Target, molybdenum cofactor guanylyltransferase from Sphingomonadales: MLRALRPRRSNETSVKLLGAILAGGRARRFGSDKAHAFYEGERLIDRVGRALAEQCDAIVVCGREEPGFDCLPDRPEPGLGPLGGLNAALHHAASHGLTHVLSCGCDVPNLPKDIAQVLSGEGPAIVQSQPVVGLWPAETGEMLDTFLASGERALYAFADHVGARRIAFDPPLININAPEDLPPKA

Starting design, a 64-residue minibinder: QESSSTFTYNEAIRAARKVLRSRRRRGTSSATFTREFRKLLRRAASNPSIFRFFKRYYERYASQ

Computed backbone of the complex, before any changes:
């Protein structure tokens, strides 16, 4: 019988979170650097970083160098899509005594400040419509190593492979996929 | 190469959590809690994102 790790109710928690911004190559298809696009007067990467910082014990940016953040190169190598960044984050968390990774892309400008709590439970979880937003036990990195070695690259396929729960939001989380999704300039 | 007085996000997280942990363990006064966060806000004045982080963190935990 395998159960997901649950936080204790005491002030001494067993859950320790690494927030990971998956910011590798796909962000540039926006027509400009999406991470640096402004949403309500703030860069998308800073909005996501702050939302993660409010609920995580540490945060990293994966797949790029970004001033003001600790950054991780993709694992085992660049060019593997968001799973390369996720894998780097999972192994970093394991190496640093962090029990879970809370992942997110740059494209969720209003990431809920309690989304780690919403996703908490037994095993990994993803947001139904945005699988880059997920909560992953750090030990999932061993399974991801094998998954990537097999040539697989799809986040939904990895989520299914590890039996991740899918949590639906109503209304769905806002995401920015194209410049027209940004709010009008004030 | 000169070190900056600004924060990275991980430095900010650690600083804010240290102030909150100190209050929870030692029961420091509301005035002391506010004073410690004002110090953090001043250090973050040149970084709007970190400043907003400290401000929201303070607002969440300042009222008893």
């Amino acid at each position: 019988m395998l159960r997901a790790l649950r936080p204790r109710r005491s002030n001494e928690t067993s859950v320790k979170l690494l927030g990971a911004i998956l910011a590798g190559g796909r962000a540039r298809r926006f027509g400009s650097d999406k991470a640096h696009a402004f949403y309500e007067g703030e860069r998308l990467i800073d909005r996501v970083g702050r939302a993660l910082a409010e609920q995580c014990d540490a945060i990293v940016v994966c797949g790029r160098e970004e001033p003001g953040f600790d950054c991780l190169p993709d694992r085992p190598e660049p060019g593997l899509g968001p799973l390369g960044g996720l894998n780097a984050a999972l192994h970093h968390a394991a190496s640093h005594g962090l029990t879970h990774v809370l992942s997110c892309g740059c494209d969720v400008p209003n990431l809920p400040k309690d989304i780690a709590q919403v996703l908490s439970g037994e095993g990994p979880a993803i947001v139904q419509s945005q699988p880059v937003v997920g909560l992953w036990p750090a030990e999932t990195g061993e399974m991801l190593d094998t998954f990537l070695a097999s040539g697989e690259r799809a986040l939904y396929a990895f989520a299914d492979h590890v039996g991740a729960r899918r949590i639906a939001f109503d209304p769905p989380l806002i995401n920015i996929n194209a410049p027209e999704d940004l709010p009008p300039k004030a | 190469q000169e070190s900056s007085s600004t924060f990275t996000y991980n430095e900010a997280i650690r600083a804010a959590r240290k102030v909150l942990r100190s209050r929870r363990r030692r029961g420091t006064s509301s005035a002391t809690f506010t004073r410690e966060f004002r110090k953090l806000l001043r250090r973050a004045a040149s970084n709007p994102s970190i400043f907003r982080f400290f401000k929201r963190y303070y607002e969440r935990y300042a009222s008893q």

The target site includes a helix bearing Asp46, Gly49, Arg50, Ala53 and Glu54, strand residues Ala58 and Ile59, and nearby loops. The binder meets it mainly through helix 1 (Tyr9, Asn10, Ile13, Arg17) and helix 3 (Ser49, Arg52, Phe53, Arg56).

Every structure and binding outcome here is computed, not measured. Each mutant carries binder substitutions made on the best design so far, the incumbent, and is compared with it.

## Mutant 1

What does p.Thr8Gly do in the loop before helix 1?

Result: It is predicted to be neutral, and the incumbent stays. Binder Thr8 rests against target Gly68, which glycine only grazes, so the threonine side chain seems to contribute little.

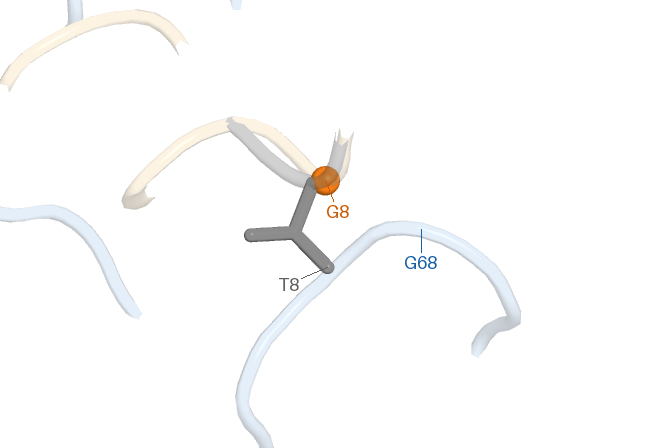
The p.Thr8Gly site beside target Gly68, with the old side chain gray, the new residue orange and the target blue. Dashes in these pictures mark polar contacts in a single prediction; the discussion ignores those that don't recur across predictions.

## Mutant 2

How do p.Ile13Val and p.Ser49Asp fare together?

Result: The mutant greatly underperforms in silico and is dropped. It has no reliable placement on the target. Valine may fill less of the space by target Ala53 and Ile59, while aspartate puts negative charge near target Glu42 and Asp46. Either could be responsible.

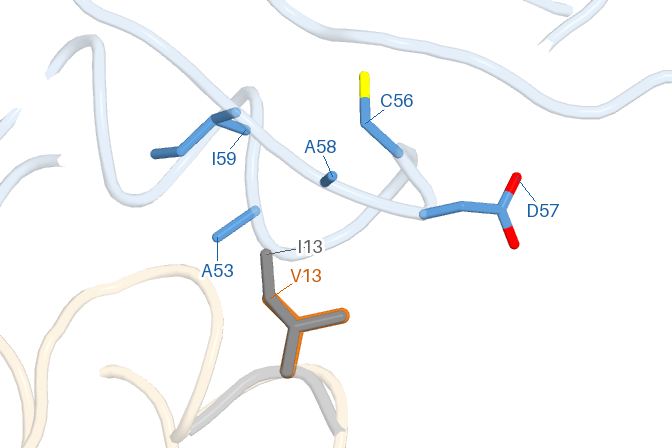
Overlaid on the earlier pose, p.Ile13Val appears with target Ala53, Asp57, Ala58 and Ile59.

## Mutant 3

What follows from p.Phe53His in helix 3?

Result: The substitution is predicted to be deleterious and is not kept. Histidine still meets target Arg50, Ala53 and Glu54, but the pose shifts and binder Arg52 stops leaning on target Arg50. The larger, more hydrophobic phenylalanine probably seats this helix better.

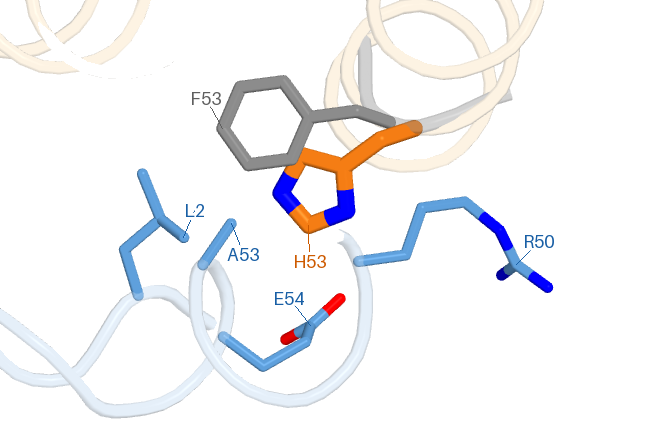
The p.Phe53His site with target Arg50, Ala53 and Glu54.

## Mutant 4

How does p.Arg52Leu affect helix 3's side of the interface?

Result: This mutant outperforms in silico and becomes the incumbent. Binder Arg52 forms a salt bridge with target Glu42 but lies close to the positive target Arg50. Leucine gives up the bridge and keeps the packing against that arginine, suggesting that relief from repulsion outweighs the lost attraction.

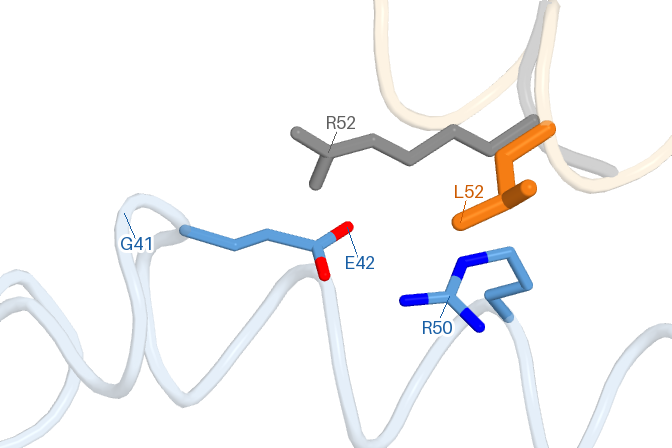
A view of p.Arg52Leu with target Glu42 and Arg50.

## Mutant 5

What happens with p.Ser49Thr and p.Leu52Arg?

Result: The pair is predicted to be strongly deleterious, so the incumbent stands. Threonine still touches target Asp46 but loses serine's hydrogen bond to target Glu42. Arginine restores both its salt bridge and its proximity to target Arg50. The drop exceeds the earlier gain from leucine, implying that threonine adds a cost of its own.

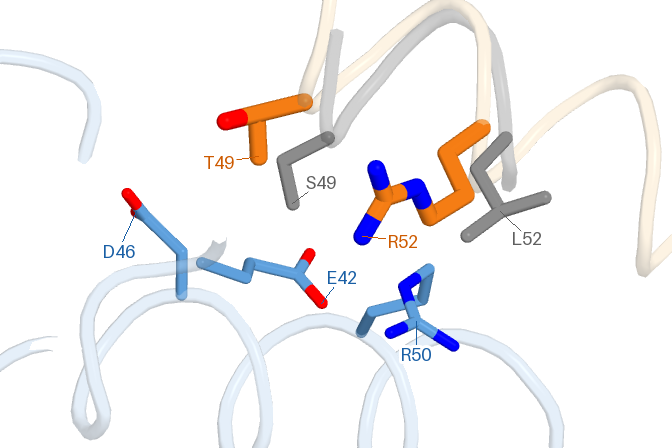
Substitutions p.Ser49Thr and p.Leu52Arg near target Glu42, Asp46 and Arg50.

## Mutant 6

What is the effect of p.Tyr9Gln with p.Ser49Leu?

Result: The mutant underperforms by a wide margin in silico and is discarded. Its position on the target is uncertain. Glutamine lacks the ring that binder Tyr9 lays against target Gly49, Ile59 and Phe69, and leucine's side chain cannot hydrogen-bond to target Glu42. Both losses may matter.

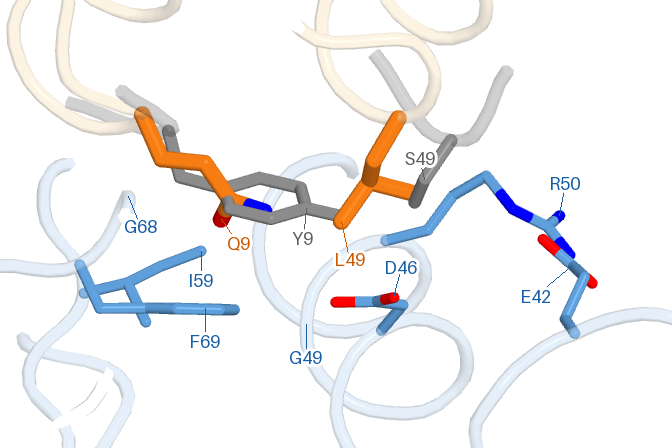
Substitutions p.Tyr9Gln and p.Ser49Leu with target Glu42, Asp46, Gly49 and Phe69.

## Mutant 7

How do p.Arg38Ala in helix 2 and p.Ser46Gly in the following loop compare with the incumbent?

Result: Together they are predicted to be neutral and are not adopted. Neither position holds a lasting target contact before or after.

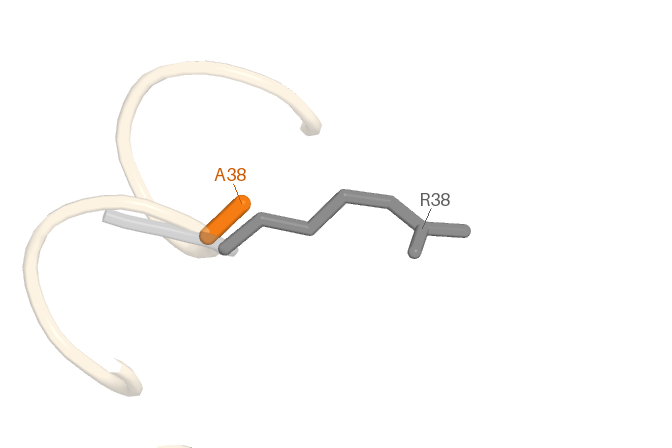
The p.Arg38Ala site, with no target residue close enough to draw.

## Mutant 8

What comes of p.Tyr9Val, p.Asn10Met, p.Ile13Tyr and p.Arg17Asn along helix 1?

Result: The set is predicted to be highly deleterious and is rejected. No dependable bound arrangement emerges. The binder gives up the Tyr9 ring, the Asn10 amide that bonds to target Asp70 and the target Ile59 backbone, and the Arg17 charge that pairs with target Asp57. Tyrosine may also crowd position 13, but the effects cannot be separated.

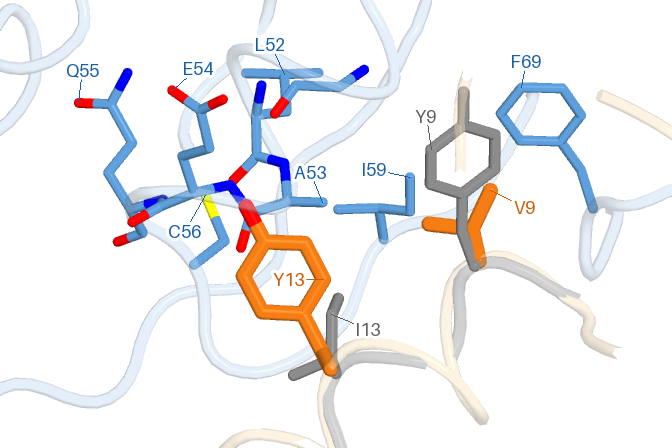
Overlaid on the earlier pose, p.Tyr9Val and p.Ile13Tyr appear with target Arg50, Ala53, Ile59 and Phe69.

## Mutant 9

What do p.Arg23Tyr in helix 1 and p.Asn47His in the loop before helix 3 do?

Result: Predicted to be beneficial as a pair, both enter the incumbent. Position 23 has no steady target contact either way, while binder His47 newly brushes target Asp46. Binder Tyr9 gains a hydrogen bond to that aspartate but loses packing with target Arg50 and Ala53, as binder Arg56 does with target Glu54. These mixed changes do not clearly explain the gain.

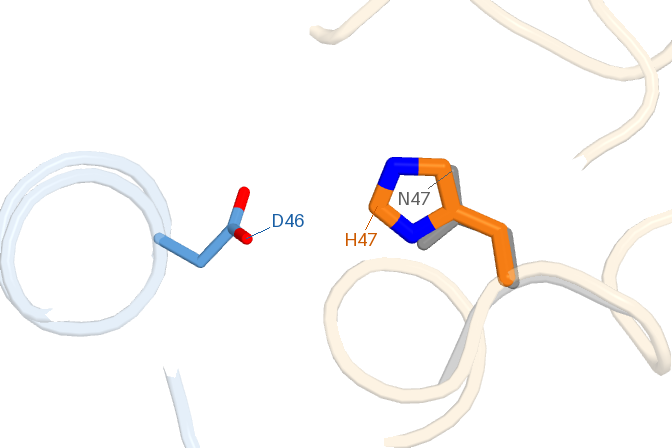
A view of p.Asn47His beside target Asp46.

## Mutant 10

How does p.Phe7Thr fare in the loop before helix 1?

Result: It underperforms in silico and is set aside. Neither residue steadily touches the target. Elsewhere, binder Tyr9 regains contact with target Arg50 and binder Arg56 forms a salt bridge with target Glu54, so the contacts leave the decline unexplained.

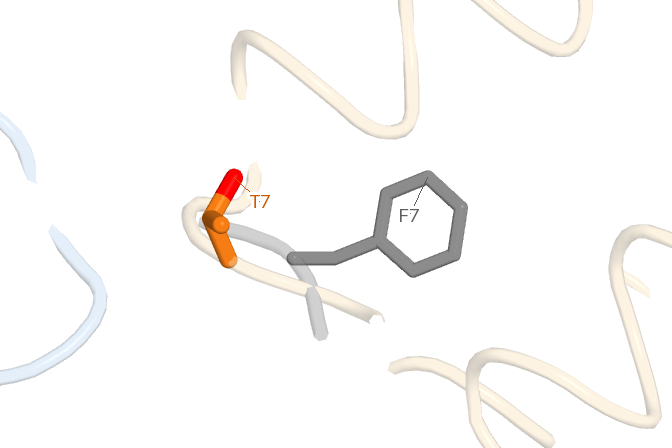
The p.Phe7Thr site, with no target residue within drawing range.

## Mutant 11

What happens when p.Tyr9His accompanies p.Asn10Asp?

Result: The mutant severely underperforms in silico, leaving the incumbent in place. It cannot be placed with confidence. Histidine offers less surface than tyrosine to target Ile59 and Phe69. Aspartate loses asparagine's side-chain hydrogen-bond donor and may repel target Asp70.

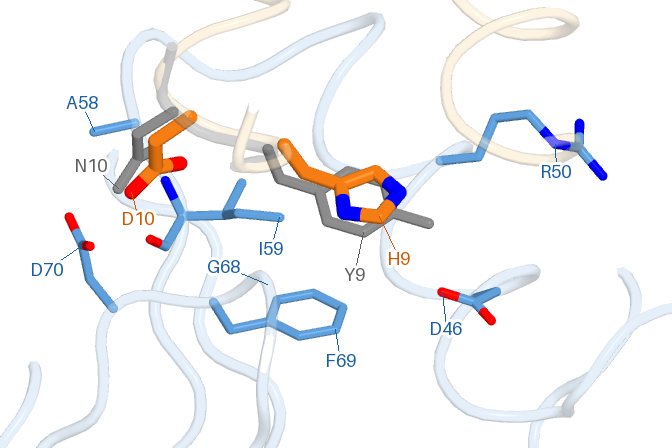
Overlaid on the earlier pose, p.Tyr9His and p.Asn10Asp appear with target Asp46, Ile59, Phe69 and Asp70.

## Mutant 12

How does the design respond to p.Ile13Trp and p.Leu52Gly?

Result: A strongly deleterious effect is predicted, and neither is kept. The binding geometry is unresolved. Tryptophan may be too bulky where isoleucine meets target Ala53 and Ala58. Glycine removes the side chain lying against target Arg50 and could loosen helix 3.

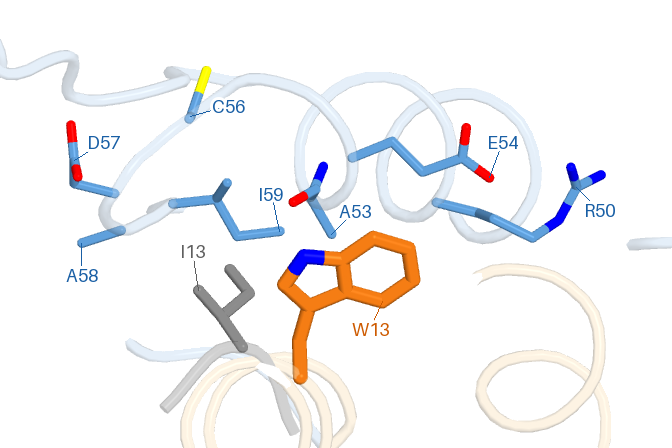
Overlaid on the earlier pose, p.Ile13Trp appears with target Ala53, Ala58 and Ile59.

## Mutant 13

What does the charge reversal p.Arg25Asp do?

Result: Performance in silico is about unchanged, and the incumbent remains. This loop position makes no persistent target contact with either charge, which probably explains the tolerance.

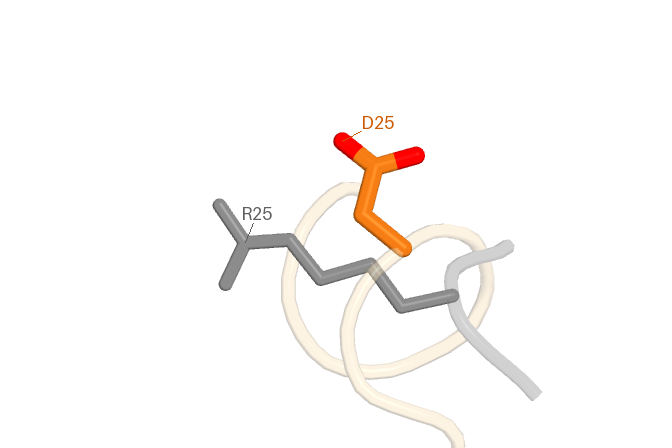
The p.Arg25Asp site, with no target residue near enough to show.

## Mutant 14

What follows from p.Thr6Ile, p.Phe7Thr, p.Thr8Gly and p.Tyr9Trp at the entrance to helix 1?

Result: The mutant outperforms the incumbent in silico and replaces it. Binder Trp9 keeps tyrosine's hydrogen bond to target Asp46, backbone bond with target Gly68, and contact with target Gly49 and Phe69. It adds packing against target Asp46, Arg50 and Ala53, while binder Ile13 takes over its contact with target Ile59. Binder His47 settles against target Asp46.

Binder Thr7 and Gly8 only skim target Gly68, and position 6 remains unengaged. Since p.Phe7Thr and p.Thr8Gly give no benefit singly in earlier designs, the broader ring is a plausible source of the gain, though no mutant isolates it.

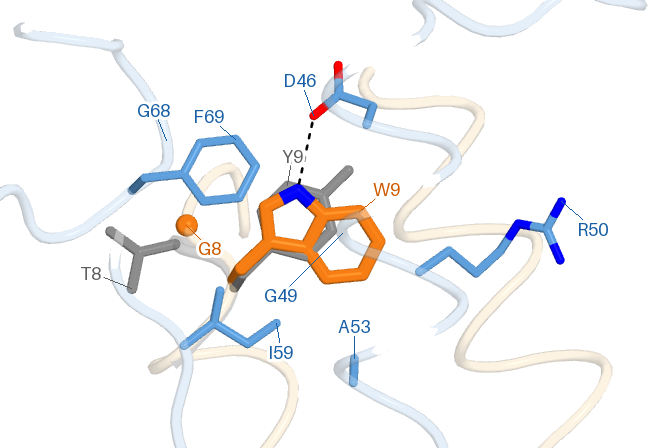
Substitutions p.Tyr9Trp and p.Thr8Gly with target Asp46, Arg50, Ala53, Gly68 and Phe69.

## Mutant 15

How do p.Thr7Phe, p.His47Asn, p.Phe51Ser and p.Leu52Arg fare together?

Result: They are predicted to be deleterious and are not carried forward. Binder positions 9 and 47 lose packing with target Asp46, and position 7 loses its light touch on target Gly68. Binder Arg52 again pairs with target Glu42 near the positive target Arg50, although binder Arg56 leaves that charge's vicinity. Position 51 makes no steady target contact, but serine might weaken the binder's own packing. No single cause is established.

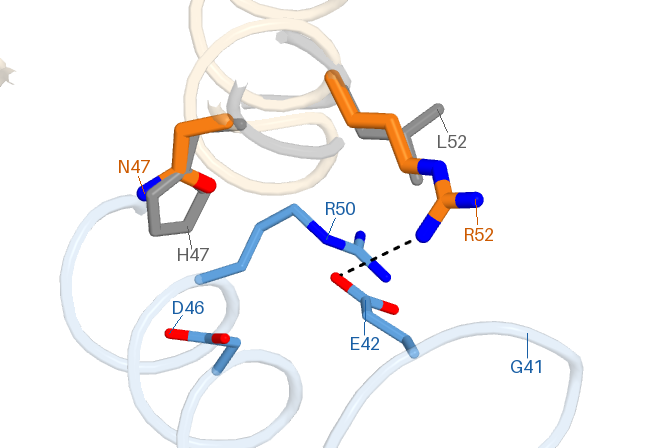
Substitutions p.Leu52Arg and p.His47Asn near target Glu42, Asp46 and Arg50.

## Mutant 16

What is the effect of p.Thr7Gln, p.Ser49Thr, p.Phe53Gln and p.Arg60Asn?

Result: The mutant heavily underperforms in silico, and the incumbent holds. No trustworthy complex is predicted. Binder Thr7 and Arg60 make only glancing contacts in the incumbent, so losing the Phe53 ring and disturbing the Ser49 bond to target Glu42 are likelier causes, consistent with mutants 3 and 5.

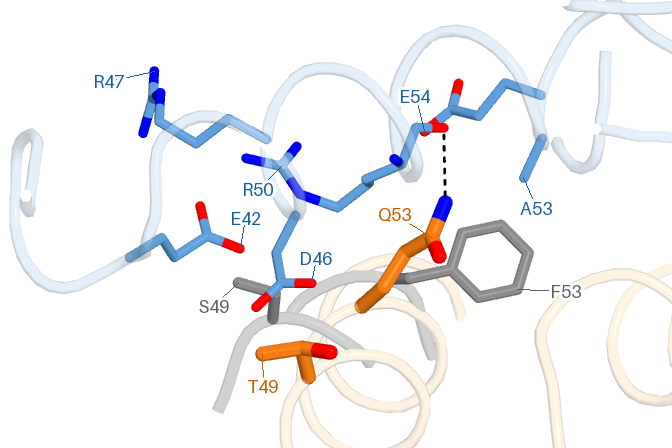
Substitutions p.Phe53Gln and p.Ser49Thr with target Glu42, Asp46, Arg50, Ala53 and Glu54.

## The final design

Mutant 14 is the best overall and far outperforms the start in silico. It carries p.Thr6Ile, p.Phe7Thr, p.Thr8Gly, p.Tyr9Trp, p.Arg23Tyr, p.Asn47His and p.Arg52Leu, and its interface is predicted with confidence.

Final sequence: QESSSITGWNEAIRAARKVLRSYRRRGTSSATFTREFRKLLRRAASHPSIFLFFKRYYERYASQ

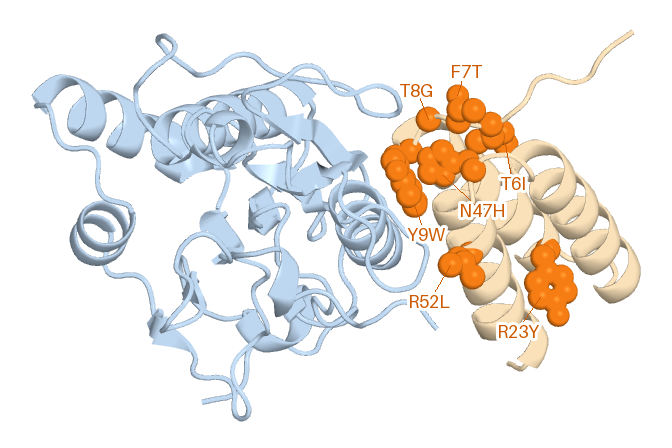
The final complex, with the target pale blue, the binder pale orange and side chains that differ from the start as orange spheres.

## What the target wants

On binder helix 1, the predictions favor a large aromatic at position 9 that can hydrogen-bond to target Asp46. They also support keeping an amide at 10 for target Asp70 and the target Ile59 backbone, a medium hydrophobic residue such as isoleucine at 13, and a positive charge at 17 for target Asp57. These positions change only in combination, so the individual preferences are inferred.

On helix 3, they favor a small hydrogen-bonding serine at 49, uncharged leucine at 52 and a hydrophobic ring at 53. Histidine at loop position 47 may help cover target Asp46.

The predictions argue against shrinking the rings at 9 and 53, adding bulk at 13, placing acidic side chains by target Glu42, Asp46 or Asp70, and putting a positive charge at 52 beside target Arg50, even when it brings a salt bridge.